# Antibody mutations at the surface of a Streptomyces anti-sigma factor antagonist

An exposed cysteine on a helix marks the site that an antibody Fv is modelled to occupy on this Streptomyces anti-sigma factor antagonist. Around it lie serines, hydrophobic helical residues and a loop rich in acidic side chains. All structures and binding outcomes described here are computed, and none has been measured.

Target sequence: MSPSYAHAHTYRTRTCTVVEFHGEVDLDGIVEIGRQLDLATAPAAPAVVIDLSPATFVDCSGLSLLCRARRRVGERGGRLRLVCADRRVLRTLRASGLIDAFAPVPTVGEALGGLGPES

Starting design: VH: EVQLVESGGGLVKPGGSLRLSCAASGFTYDYYQDHWVRQAPGKGLEWVSSILWDGLFIYYADSVKGRFTISRDNSGNSLFLQMNSLRVEDTAVYYCARGAYRYVSPGTYRFSFNWGQGTLVTVSS VL: QSVLTQTPSASGTPGQRVTISCSGSRSNIGGLRLYWFQQFPGAAPQLLIYRASKRASGVPARFSGSKSDTSASLAISGLRSEDEAHYYCAAWDSSLNRLVFGGGTKVTVL

Computed backbone of the complex, before any changes:
């Protein structure tokens, strides 16, 4: 896997599933990320954190995956939190009208309730 | 094979309207972005508009914003361009195009960027 | 005014190597979505190269692409008469949120 290839890394905490986006997320890389997001959002009442921190770029195709995940979680009565601190990605979210819908927080710790991953 | 076929072009007076259609056939797509691209006679390619596979992200060239509307059906088999308030400078061959990843086998995806053959729009008084 | 700047023409004799250049910015050529299209007279464009250097299915190995942060090149080795066409670079511009095209390069086989 090349360093710039977009991919997902999924891990679980006690309370939720975390899906990290890695690399430059555009149309070329979103198939695998979409598959992992669909798996993470498939259970009843899913608790999911999407962490964009490792991603260096996210375009409209990446944002569509976020929207798909949010819809799937909502349909199943779950919870979704978004981690993003990168100013370029935040600007893209704002320009697309998505900033309020996702209400991103800057760290995984804040997404999980403030002190860090539950152990 | 992916095939794209445009229709709906023709002769129209300035200020008029046309609706272009693009029929897509062939392989089932997971992820794609559709485009309208035009080419005035003897000129280069000019991007007009794009829409993502889920219809959530739509972009227009400044020269057409407010006059043209891109859309698609839920199946992704039809792409449309509604063109209003047409001007002489909109005269061109209009192509639809699709950049897409196609599933081949587990772990294997193939990228394609396919074009239709184009439909001529002439805006003249 | 094309956002991407291409040389307007290039020529060679059969068997030669021809190189086409395309200049832009980090927001377009510096990204990942960089394409080369071939267009024969009276026909629709066809994809040759995607992601700057990957050949589309069925494209001969004599076509190759490369890039830096702000420029891209298409090379045609072993030039053949059937390579006479217009060639366009294109890229997704992440600042403008649009697909941008170069002005095209006419390749002539002498």

Numbering is sequential along each chain. Binder residues carry the prefix VH or VL, and all others belong to the target.

At the start, CDR-H2 covers the cysteine, C60, and its helix, while VH Y31 lies against I30, V31 and L65. CDR-H3 meets L27, D28 and V31, and VL faces the acidic E24, D26 and D28. Each variant is made from, and compared with, the best design so far, called the working design.

## VH Y31R, VH Y101R and VL R51Y

With VH Y31R, VH Y101R and VL R51Y, predicted binding is greatly reduced. The variant cannot be placed reliably, so its contacts are unknown. Arginine may be a poor match for the hydrophobic surface around V31, and VL loses a positive charge beside D28, but these effects cannot be separated.

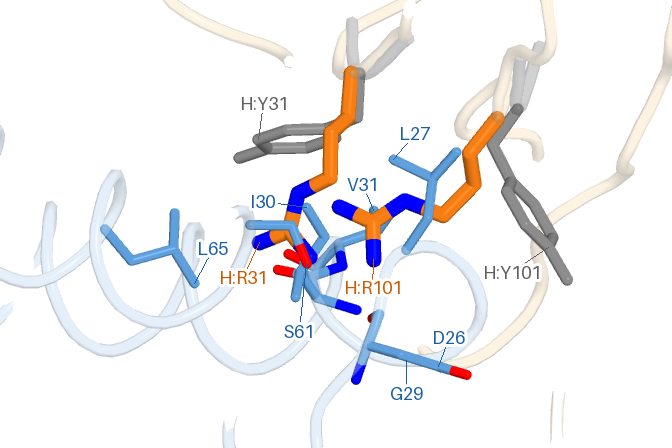
VH Y101R and VH Y31R are overlaid on the earlier pose near target L27, I30, V31 and L65, with old side chains gray, new ones orange and target residues blue. Each close-up shows one of several predicted models, with close polar atoms joined by dashes; the description keeps to bonds found in a majority of the models.

## VH Y59E and VH Y101F

VH Y59E with VH Y101F leaves predicted binding essentially unchanged, and neither is kept. The glutamate gives up the tyrosine's contact with C60, while the phenylalanine retains D28 and V31 but loses L27. The lost contacts appear to contribute little.

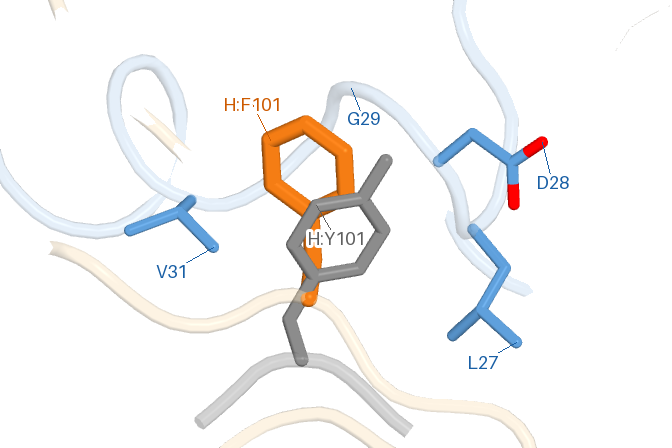
VH Y101F is shown beside target L27, D28 and V31.

## VL G31R

The VL G31R variant is predicted to bind much more tightly and becomes the working design. Where the CDR-L1 glycine has no lasting contact, arginine forms a salt bridge with E24 and rests on target F57. Its long, charged side chain plausibly suits this pairing of an acid and an aromatic ring, despite the like charge of nearby R88. Elsewhere, VH F111 gains contact with D28, while VH Y101 leaves L27 and VL L32 leaves D26.

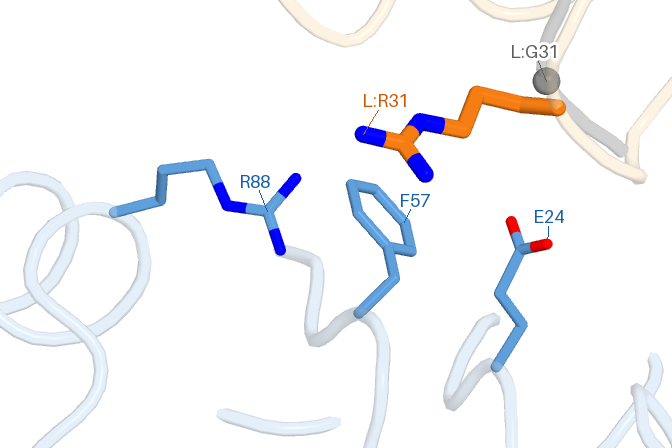
VL G31R is shown with target E24, F57 and R88.

## VH Y103E

Computed binding hardly moves with VH Y103E, so the tyrosine stays. In CDR-H3 it lies against R35, which the glutamate only grazes despite their opposite charges. VH Y109 also loses its packing against E32.

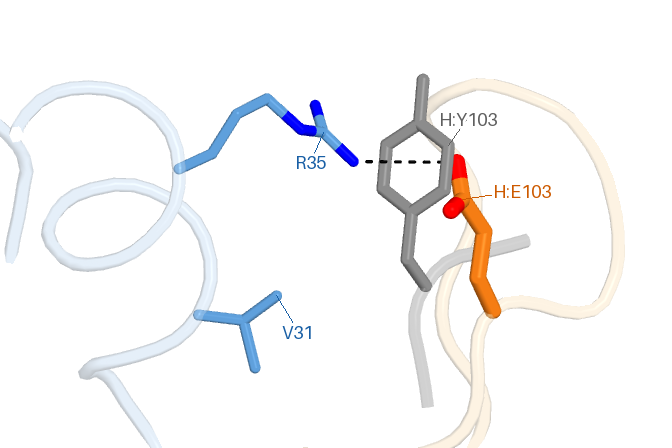
VH Y103E is drawn beside target V31 and R35.

## VH Y101G and VH Y109T

Together, VH Y101G and VH Y109T are expected to help, and both are carried forward. The glycine loses D28 and only brushes V31, while the threonine keeps V31 but gives up packing and a hydrogen bond with E32.

The gains arise nearby: VH F111 reaches L27, VL Y35 meets D28, and VL R33 forms a salt bridge with D28. Removing bulk from CDR-H3 may let these neighbours settle against the acidic loop, although neither mutation can be credited alone.

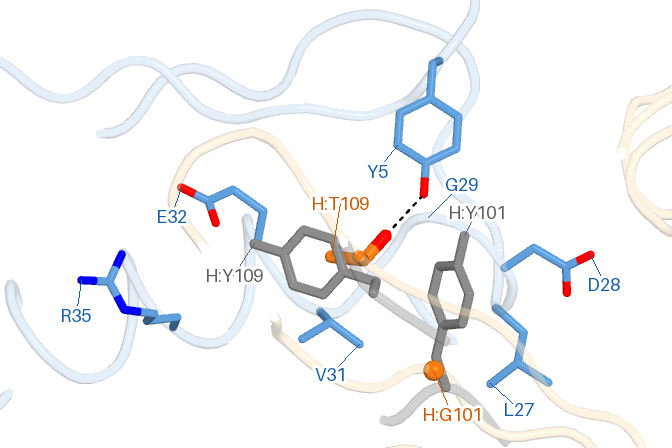
VH Y109T and VH Y101G appear with target L27, D28, V31 and E32.

## VH Y31F and VH F57G

The variant carrying VH Y31F and VH F57G underperforms badly in silico and is discarded. In CDR-H1, phenylalanine preserves contact with I30, V31 and G34 but not L65. In CDR-H2, glycine abandons C60, L63 and S64. Losing a whole ring seems likelier to be costly than losing a hydroxyl, though the two are tested together.

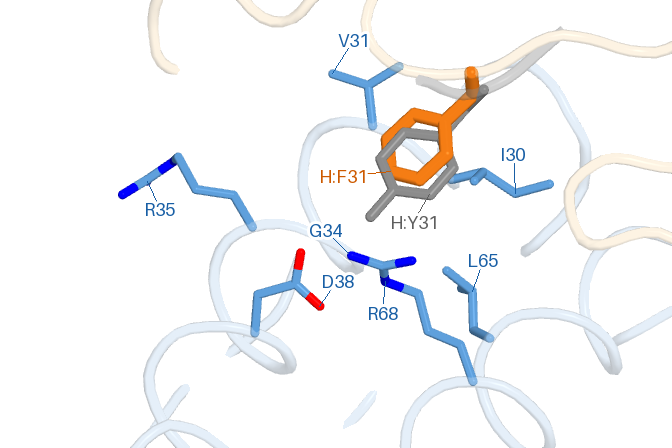
VH Y31F is shown among target I30, V31, G34 and L65.

## VH S105A, VL R33Y and VL R51N

Combining VH S105A, VL R33Y and VL R51N sends computed binding sharply down, and the working design stands. No dependable pose emerges. Beforehand, VH S105 has no stable contact, whereas VL R33 forms salt bridges with D28 and D59, and VL R51 with D26. Removing positive charge from opposite this acidic patch is the probable cause.

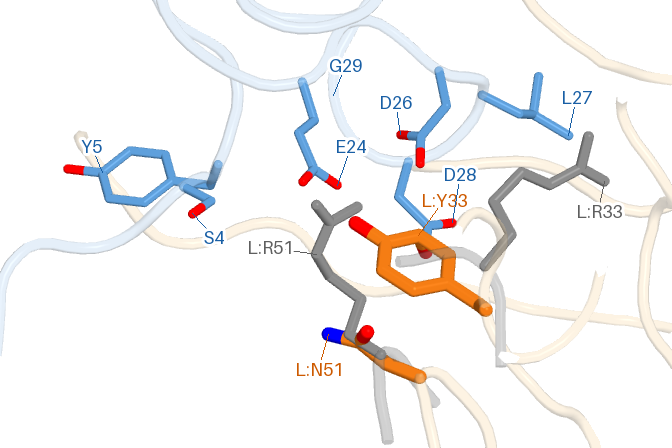
VL R33Y and VL R51N are drawn near target Y5, D26, L27 and D28.

## VH Y29F and VH L52I

VH Y29F and VH L52I are expected to make little difference and are not retained. VH position 29 stays clear of the target with either ring. At VH position 52, isoleucine covers C60 and S61 as leucine does, consistent with their similar size and hydrophobicity.

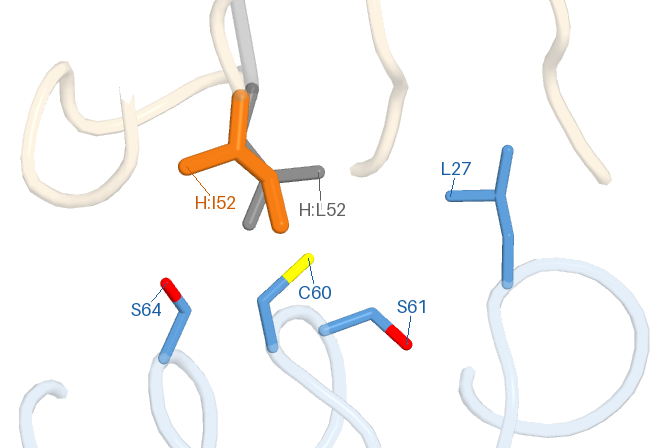
VH L52I is shown with target C60, S61 and S64.

## VH L52I, VH Y103E and VL R51H

When VH L52I and VH Y103E are joined by VL R51H, predicted binding is improved, and all three enter the working design. Isoleucine keeps C60 and S61, and the glutamate now forms a salt bridge with R35. In CDR-L2, histidine exchanges the D26 salt bridge for a hydrogen bond, still lies against Y5 and D28, and adds a backbone hydrogen bond with Y5. VL L32 also gains P3 and Y5.

Since both VH mutations look neutral in earlier variants, the compact histidine is the likeliest contributor, perhaps by letting VL fit the target's N-terminal segment. It is not tested alone, however.

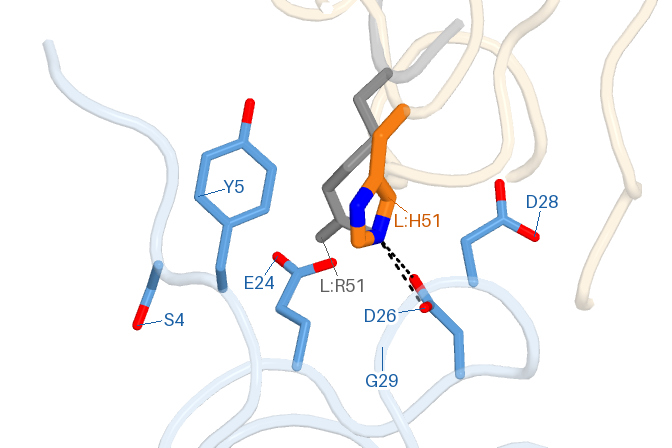
VL R51H appears beside target Y5, D26 and D28.

## VH I52L, VL L32Y and VL H51R

With VH I52L, VL L32Y and VL H51R, the Fv is predicted to bind more weakly, so the set is dropped. The leucine keeps C60 but loses S61, and the tyrosine keeps E24 but loses P3 and Y5. Arginine restores the D26 salt bridge but lacks histidine's D28 contact and backbone hydrogen bond with Y5. VL R33 also parts from D59. A looser fit at the N-terminal segment may explain some of the decline.

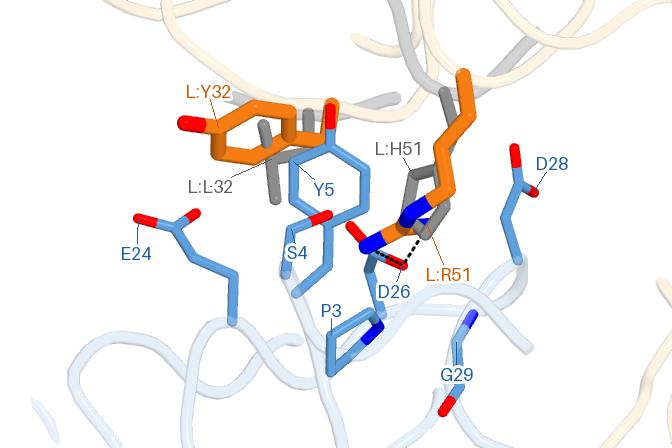
VL H51R and VL L32Y are shown with target P3, Y5, E24 and D26.

## VL R33N and VL S94L

VL R33N with VL S94L is expected to hurt severely, and neither is kept. The short, neutral asparagine retains D26 but loses L27 and the salt bridges to D28 and D59. The CDR-L3 leucine touches D59 as well as target F57 but cannot pair with a charge. Several VH contacts also shift, yet the missing arginine is the most plausible explanation, as with VL R33Y.

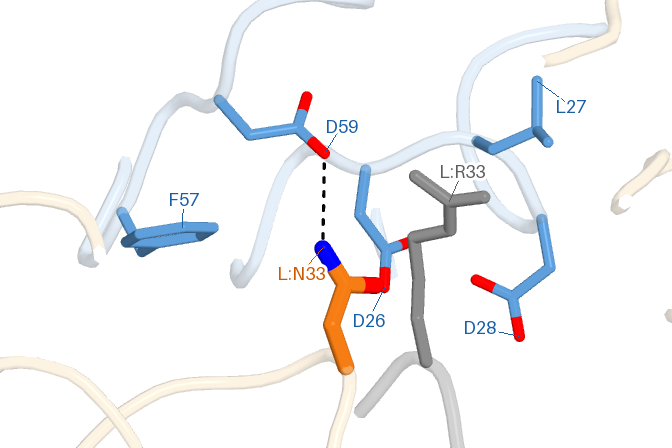
VL R33N is drawn with target D26, L27, D28 and D59.

## VH F57D and VL S53G

After VH F57D and VL S53G, computed binding goes down steeply, and the variant is set aside. Its pose is too uncertain to interpret. VL S53 only skims Y5 in the working design, so suspicion falls on the aspartate, which replaces a ring lying over C60 and L63 with a charge that is costly to bury.

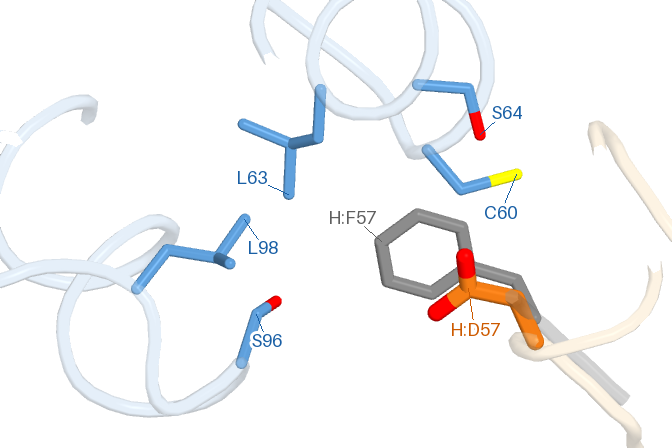
VH F57D is overlaid on the earlier pose near target C60, L63 and S64.

## VH E103Y

The reversion VH E103Y performs about equally in silico, and glutamate remains. Tyrosine trades the R35 salt bridge for packing against the same residue, suggesting that this bridge offers no particular advantage.

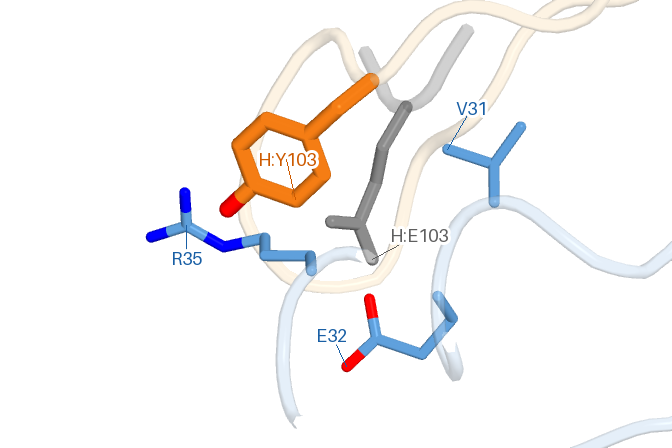
VH E103Y is shown near target V31, E32 and R35.

## VH F111I

VH F111I reduces predicted binding and is not adopted. The smaller CDR-H3 side chain holds D28 but loses L27, which VH W53 picks up. VL R33 loses its D28 salt bridge, and the VL H51 hydrogen bond moves from D26 to D28. The ring may therefore both cover L27 and support the neighbouring polar network.

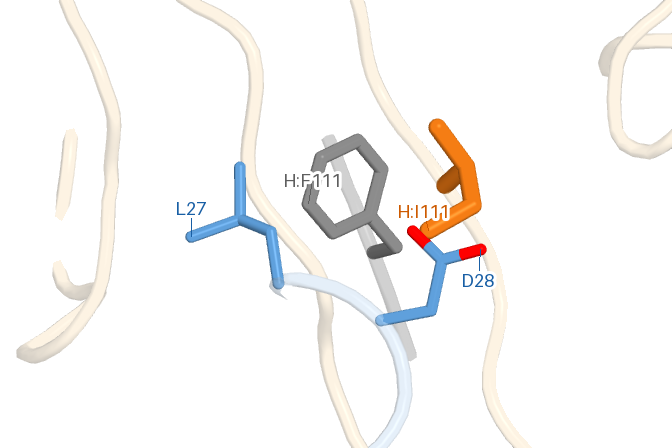
VH F111I appears with target L27 and D28.

## VL S53K

Predicted binding is practically unchanged by VL S53K, so serine stays. Lysine replaces a glancing contact with Y5 by packing against P3, and VL H51 gains packing against D26. These additions apparently count for little.

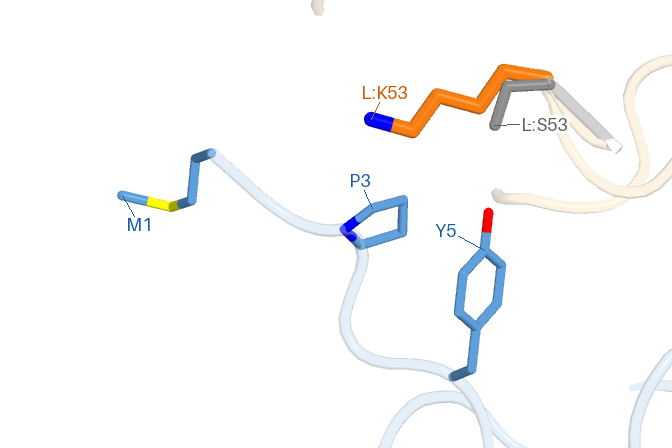
VL S53K is drawn beside target M1, P3 and Y5.

## VH L56S, VH F57V and VH Y59F

The CDR-H2 variant with VH L56S, VH F57V and VH Y59F is predicted to bind far more weakly and is discarded. Serine leaves C67 and hydrogen bonds to S64, while VH D54 loses its bond to S64 and VL H51 its bond to D26. Valine loses L63 and scarcely reaches C60 and S64. Closer packing of VH F59 on C60, and new hydrogen bonds from VH Y31 to D38 and the G34 backbone, do not compensate. Reduced hydrophobic cover of the helix is a reasonable explanation.

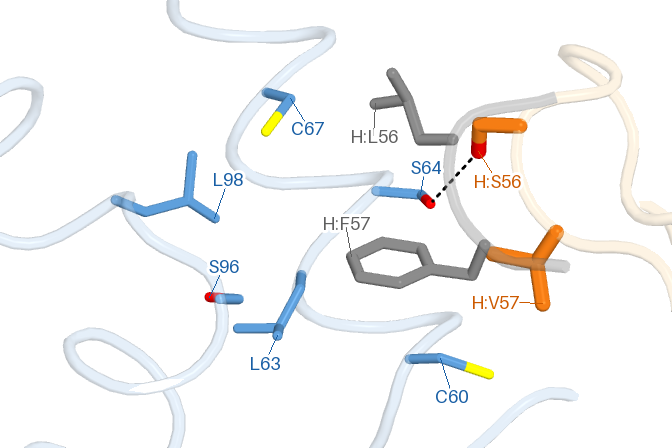
VH F57V and VH L56S are shown with target C60, L63, S64 and C67.

## The final design and what the target favors

The best design carries VH L52I, Y101G, Y103E and Y109T with VL G31R and R51H, and is predicted to bind much more tightly than the start, in a confidently modelled pose.

Final design: VH: EVQLVESGGGLVKPGGSLRLSCAASGFTYDYYQDHWVRQAPGKGLEWVSSIIWDGLFIYYADSVKGRFTISRDNSGNSLFLQMNSLRVEDTAVYYCARGAGREVSPGTTRFSFNWGQGTLVTVSS VL: QSVLTQTPSASGTPGQRVTISCSGSRSNIGRLRLYWFQQFPGAAPQLLIYHASKRASGVPARFSGSKSDTSASLAISGLRSEDEAHYYCAAWDSSLNRLVFGGGTKVTVL

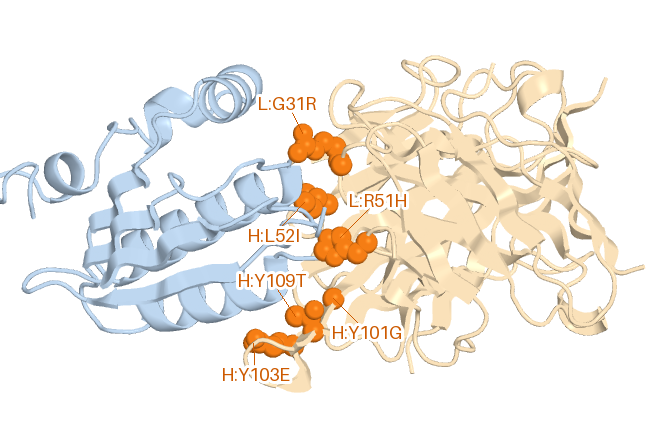
The final complex shows the target in pale blue and the binder in pale orange, with side chains that differ from the start as orange spheres.

The predictions favor positive charge opposite the target's acidic residues: VL R31 for E24, and VL R33 for D28 and D59. Beside them, they favor an aromatic VH F111 over L27, small residues at VH 101 and 109 taken together, and probably VL H51 and VL L32 against Y5. The helices are covered mainly by large, hydrophobic side chains, with VH Y31 and VH W53 around I30, VH L56 on C67 and VH F57 over C60 and L63. VH 52 accepts leucine or isoleucine, and VH 103 tyrosine or glutamate.

The predictions argue against neutralizing VL R33 or making VH F57 small or charged. Every such variant fares much worse, although each carries other mutations too. Arginines facing the hydrophobic patch around target V31 also appear best avoided.